The target is a DUF1579 domain-containing protein from Bacteroidota, possibly a single domain of it. Its site is a methionine-rich surface of strands and loops, and the binder is a 67-residue helical minibinder. Every structure here is a computer model, and every outcome a prediction drawn from it.

Target sequence: MKKMYTLALLAVGMLSFNANAQTEEEKAWMAYMTPGQQHQLLAEETGNWDCEMKFWMVPGAPPETYKSVADIKMVMGGRYQESRYSGSMMGMPFEGLSTVAYDNAAKKFISTWVDNMGTGMMVMYGNLSKDGKTITFNGEMTDPMTGKPCKVREVYTIVDKNTRKLEMFDTKDGKEVKSMEIVMKRRA

Starting binder: SAEKEELKRKIRMAMSFMDAESVKKILNRRFGVEFDGEDIIIPMTDQESLDLLRYAVDFMLRFFGPN

Predicted complex (target, then binder):
Amino acid sequence: MKKMYTLALLAVGMLSFNANAQTEEEKAWMAYMTPGQQHQLLAEETGNWDCEMKFWMVPGAPPETYKSVADIKMVMGGRYQESRYSGSMMGMPFEGLSTVAYDNAAKKFISTWVDNMGTGMMVMYGNLSKDGKTITFNGEMTDPMTGKPCKVREVYTIVDKNTRKLEMFDTKDGKEVKSMEIVMKRRA
Amino acid sequence: SAEKEELKRKIRMAMSFMDAESVKKILNRRFGVEFDGEDIIIPMTDQESLDLLRYAVDFMLRFFGPN
């Protein structure tokens, strides 16, 4: 490298630039595919949970309360969290499935929800707070009466190792209204 | 009224997709709605109470109803 700097630097500069570009691309690809701290955060939720769900169907009134269980596991080599919920709501069997990703390239959590009460899929995006205790998700769900999207905001809180809280907020007439809360307690 | 008839239609839809007794109990407890055979009696006449009833029925359909 030191001996032939004029022409070798141009050729080596092109080769070194290409090799540096390949190295940076290799680093980016490795970072994209490799589970990190955010995936470990999701993995800490692995296990079975008792859920108390509250729905504020009537603003200003006490909520309707239901119970469910959640089975949470990591899949795809620790890259995705899969959660299965089951219980009873409104006198009917309830089943729900959630998948949560953290996209290392986009630096965002991605959450999906499906259940036995619809054919749609709710997709939400979120970021971890600086203190590492909350994730605020924003997304949309389809209003089944109109076929049009309505905005959804959820706040997920890590209360402690054995307690999680999810709060869901609707937007009505430009104002947020708390619509649902889930408090999850880890089973022994 | 036309609004009450629309609300009754939505309530019947909720009862067809959910456990009807669960729907009836909530609406009776929270709004005083009465169910007499196929008849639905919405007792309120003020717009604020009708708006709250509409919100509750729409909530049920969105969260627990079909697509």

The starting binder serves as the working design until a mutant beats it. Substituted residues are always the binder's, and those they touch are the target's.

What happens with I26->V, F31->M and L61->F? I26 lies against target M57, E64 and M90, F31 rests on V58, and L61 grazes P144. The modelled interface improves, and this becomes the working design. V26 keeps only E64 and M31 stays on V58, while F61 reaches M145. That added hydrophobic contact may help, though the substitutions cannot be judged separately.

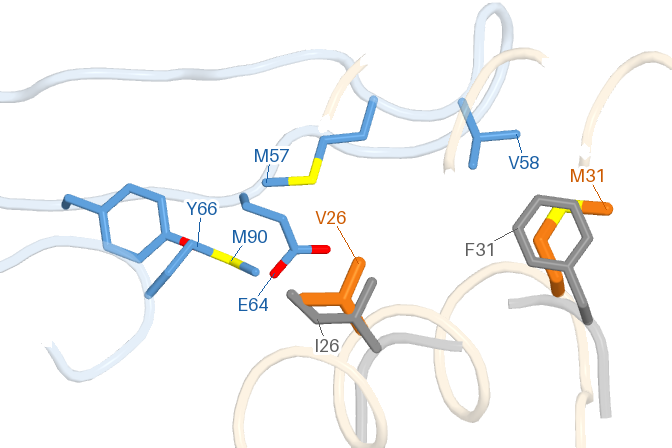
I26->V and F31->M near target M57, V58, E64 and M90, with old side chains gray, new ones orange and target residues blue. Each close-up shows one of several predicted models, with close polar atoms joined by dashes; the description keeps to bonds found in a majority of the models.

How does R62->A fare with F64->N and P66->M? R62 touches target M141 and P144 and forms a salt bridge with D170. F64 nestles among F55, M57, M89, M90 and M117, while P66 brushes P144. The mutant is predicted to be very harmful. No reliable binding arrangement emerges, plausibly because a charge pair and a large greasy side chain disappear together.

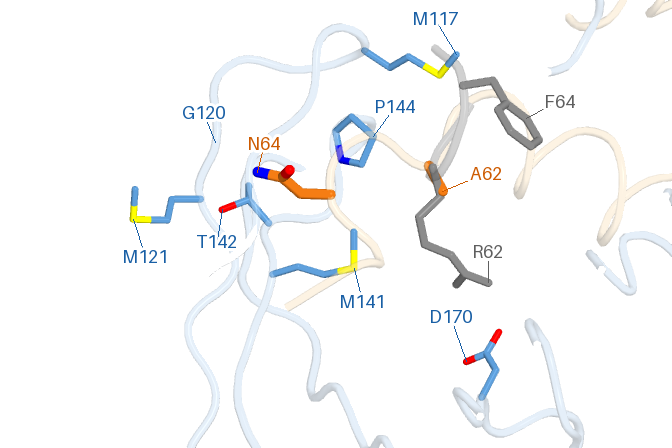
F64->N and R62->A, overlaid on the earlier pose, near target M117, M141, P144 and D170.

What about F59->L, R62->Y and F64->H? In the third helix, F59 covers target F55, W56, M57 and S179, R62 pairs with D170, and F64 sits among methionines. The modelled interface deteriorates sharply, leaving the binder's placement uncertain. Leucine is smaller than phenylalanine, histidine is more polar and tyrosine lacks arginine's charge, so any of them could contribute.

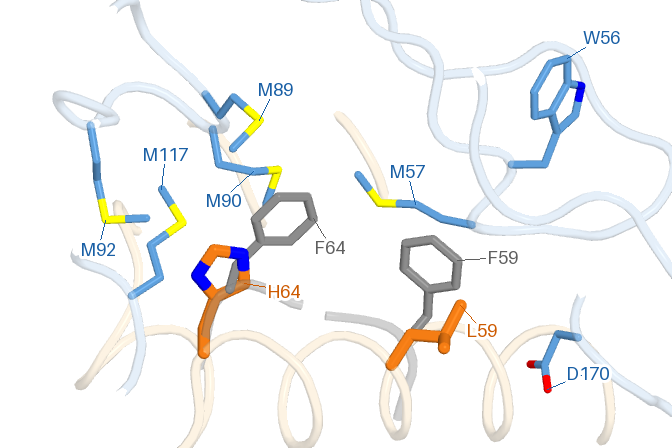
F64->H and F59->L, overlaid on the earlier pose, near target W56, M57, M89 and M90.

What do M31->R, A56->G and M60->S do? M31 leans on target V58, A56 just reaches M57 and V58, and M60 meets M57 and M90. They are expected to hurt badly, and the complex cannot be modelled with confidence. Polar side chains probably suit this oily patch poorly, and glycine may loosen the helix.

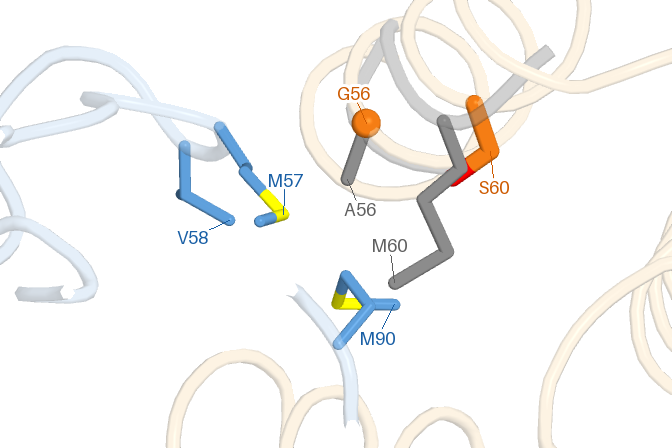
M60->S and A56->G, overlaid on the earlier pose, near target M57, V58 and M90.

And M31->V, M60->I and G65->V? The methionines contact target V58, M57 and M90, and G65 skims M117. The modelled interaction gets weaker. V31 hardly reaches V58, I60 keeps only M90, and V65 adds little. Despite small gains elsewhere, binder F63 loses target F55. Short, branched side chains may lack methionine's reach and flexibility.

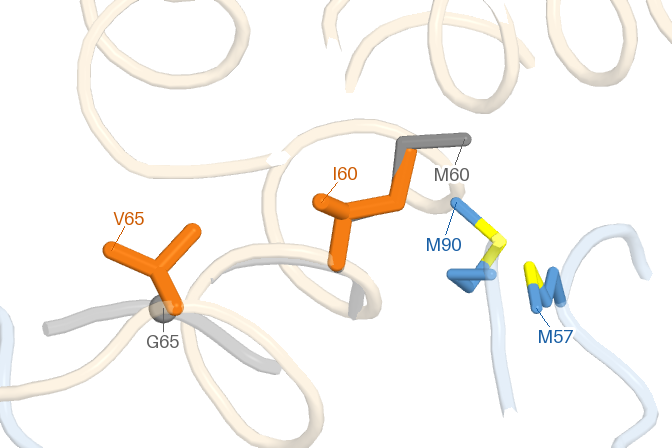
M60->I and G65->V with target M57 and M90.

Where do A56->Q, F61->Y and F63->Q lead? A56 sits at the edge of target M57 and V58, F61 touches M145, and F63 rests on F55 and M168. Predicted binding is much weaker, with no trustworthy placement. All three add polarity at hydrophobic contacts, and losing the ring at 63 is one likely cost.

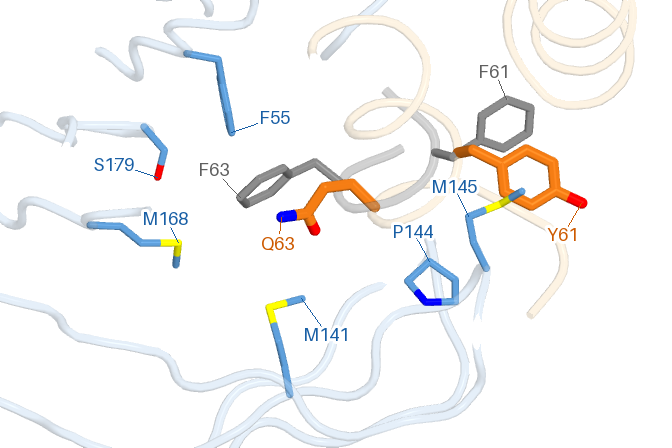
F63->Q and F61->Y, overlaid on the earlier pose, near target F55, M145 and M168.

What comes of D19->N, F63->Y and P66->G? D19 lightly touches the target's M90 to M92 loop, F63 lies on F55 and M168, and P66 grazes P144. The combination is predicted to be helpful and is carried forward. Y63 retains its packing, adds M141 and hydrogen-bonds to D170 and S179, suggesting that a hydroxyl suits this polar rim. N19 settles against G91, and G66 makes a backbone hydrogen bond with M117, perhaps thanks to glycine's flexibility.

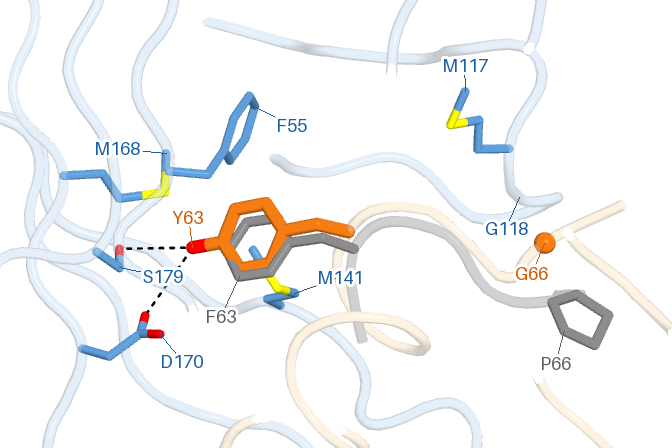
F63->Y and P66->G with target F55, M117, M168, D170 and S179.

How do R30->K, F64->R and N67->V behave? R30 touches target V58 and P62 and pairs with E64, F64 fills the methionine cluster, and N67 brushes M117 and G118. The modelled interface deteriorates, and the binder shifts. K30 keeps the salt bridge, but R64 moves to F55, M180 and W113, and V67 finds Y85, F137 and Y156. Binder Y63 loses its bond to D170. A charge at 64 may be what displaces the binder.

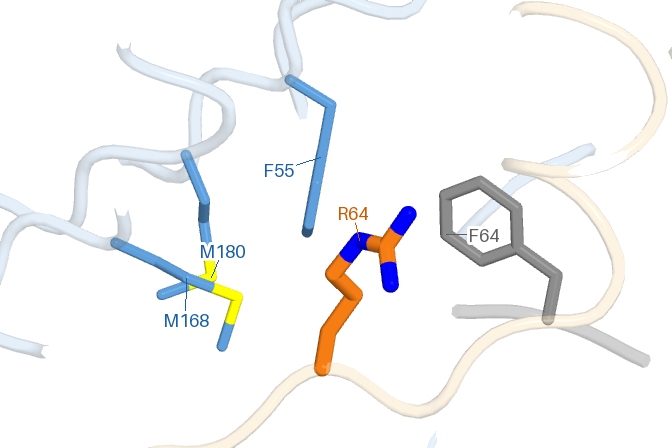
F64->R, with the old binder overlaid on the new pose, near target F55, M168 and M180.

What if R30->Y joins F59->I and F61->Y? R30 pairs with target E64, F59 spans F55 to M57, and F61 meets M145. This mutant is expected to hurt greatly, and it yields no dependable complex. Losing the ring at 59 is a plausible cause, though either tyrosine could share the blame.

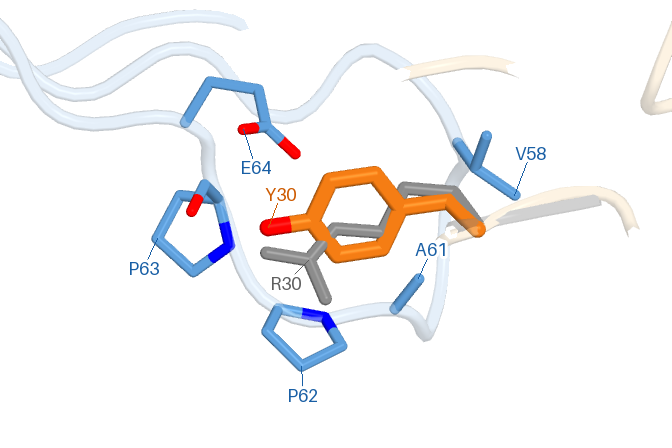
R30->Y, overlaid on the earlier pose, near target V58, P62 and E64.

What follows from R30->Q, A56->M and N67->R? R30 holds its salt bridge to target E64, while A56 has only glancing contact with M57 and V58, as does N67 with M117 and G118. The modelled interaction gets stronger, making this the working design. Q30 hydrogen-bonds to E64 and the P62 backbone, so a charge seems unnecessary there. M56 packs against M57 and V58, while binder M60 loses its contacts. R67 lies on W113 and pairs with D115, an aromatic and acidic combination well suited to arginine.

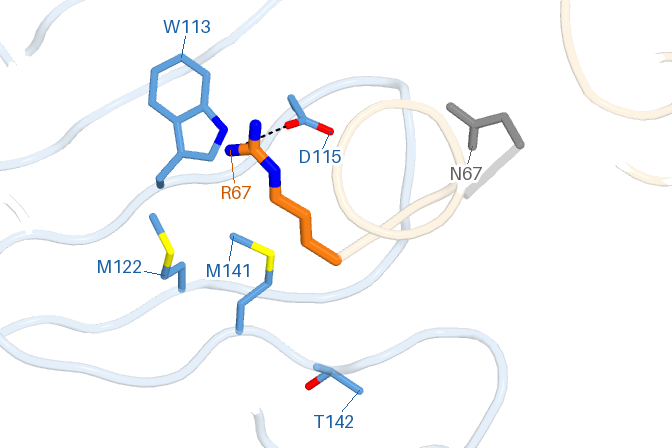
N67->R, with the old binder overlaid on the new pose, near target W113 and D115.

How about S22->T, F59->V and F64->L? S22 hydrogen-bonds to the backbone of target M90 and G91, F59 covers F55, W56, M57 and S179, and F64 occupies the methionine cluster. The modelled interface deteriorates severely. T22 touches the loop without those bonds, V59 keeps only M57, and L64 loses M117. The binder's tail also gives up its bonds to M117 and D115. Smaller hydrophobic side chains apparently cannot fill the same space.

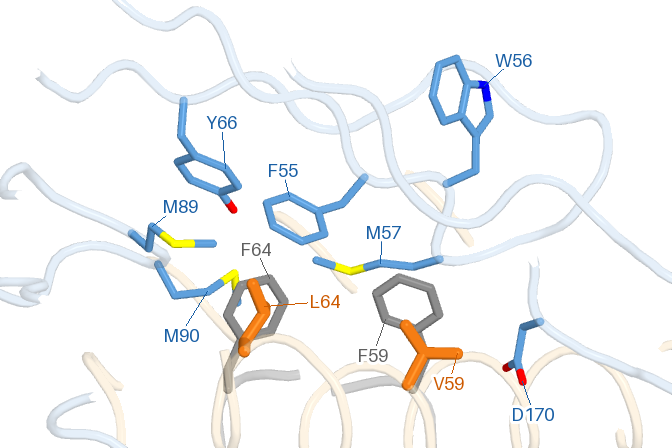
F64->L and F59->V with target F55, W56, M57, M89 and M90.

What is the effect of N19->P, F59->Y and F64->Y? N19 touches target G91 and M92, and both phenylalanines contact F55 and M57, with F64 extending to M89, M90 and M117. The prediction is that they do serious harm. P19 keeps only M92. Y59 preserves its contacts and adds a hydrogen bond to the S179 backbone, but Y64 retains just M90 and M117. Its hydroxyl may fit poorly among the methionines.

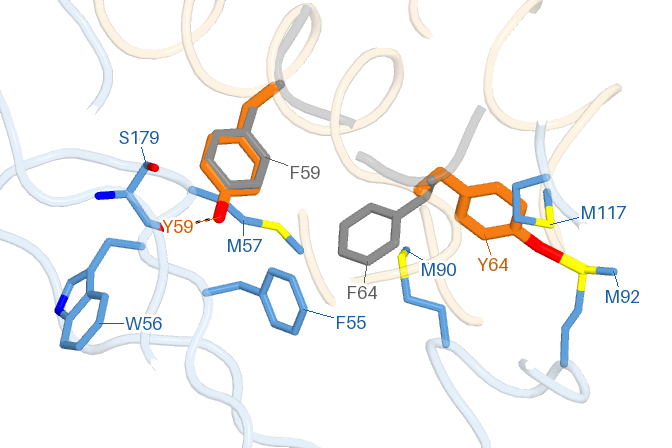
F59->Y and F64->Y with target F55, M57, M90, M117 and S179.

What about N19->D, Q30->L and R67->Q? N19 rests on target G91 and M92, Q30 bonds to P62 and E64, and R67 engages W113 and D115. Predicted binding weakens. D19 loses G91, L30 trades hydrogen bonds for packing on M57, V58 and E64, and Q67 merely brushes M117. The new packing probably fails to repay the lost polar bonds.

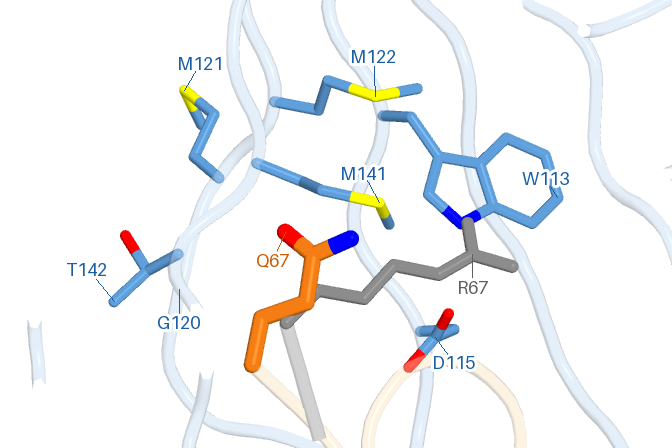
R67->Q with target W113 and D115.

How do Q30->G, M56->K and R67->L turn out? Q30 bonds to target P62 and E64, M56 lies on M57 and V58, and R67 pairs with D115 beside W113. The modelled interaction gets far weaker. G30 makes no lasting contact, and L67 moves to N116 and M117. K56 keeps the same neighbours but brings a charge to hydrophobic surface, which may compound the loss of polar bonds.

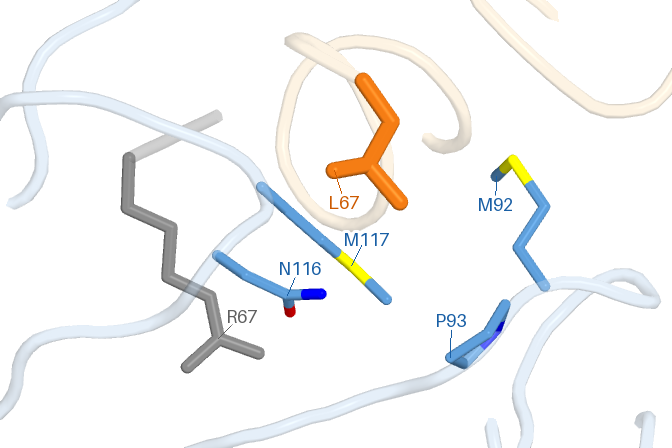
R67->L, with the old binder overlaid on the new pose, near target N116 and M117.

What happens with S22->T, L52->A and F64->S? S22 bonds to the target's M90 and G91 backbone, L52 touches V58, and F64 sits in the methionine cluster. The mutant is predicted to be very harmful. T22 again lacks the hydrogen bonds, A52 loses steady contact, and S64 only grazes M141. The tail's bonds to M117 and D115 vanish too, hinting that F64 helps position it.

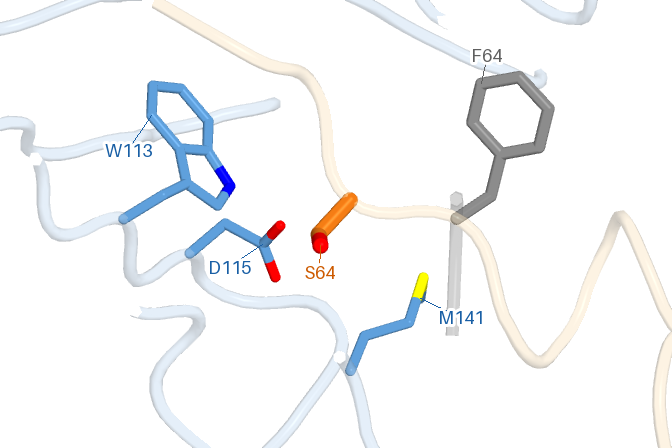
F64->S, with the old binder overlaid on the new pose, near target W113, D115 and M141.

The best design overall carries D19->N, I26->V, R30->Q, F31->M, A56->M, L61->F, F63->Y, P66->G and N67->R. Its interface is modelled with confidence and predicted to be far better than the starting one.

Final binder: SAEKEELKRKIRMAMSFMNAESVKKVLNRQMGVEFDGEDIIIPMTDQESLDLLRYMVDFMFRYFGGR

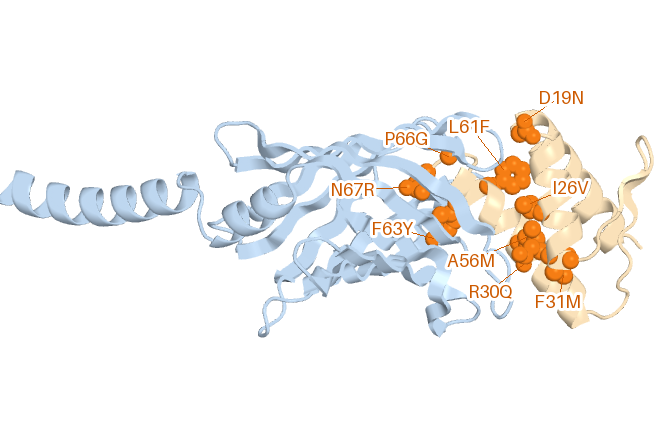
The final complex, with the target pale blue, the binder pale orange and side chains that differ from the start as orange spheres.

So what does this target want? The predictions favor a hydrophobic centre ringed by polar bonds. Binder F59 and F64 cover target F55 and the nearby methionines, and every mutant replacing either fares worse, though always with other substitutions present. Methionines at binder 31 and 56 suit target V58, and F61 suits M145. Y63 offers both a ring for packing and a hydroxyl for target D170 and S179.

At the rim, the models favor R62 facing target D170, R67 facing W113 and D115, and a hydrogen-bonding Q30 facing E64. N19, S22 and G66 fit against the target's loops. The predictions argue against shrinking the central aromatics, putting polar or charged side chains on the methionine patch, and trading the rim's polar bonds for extra packing.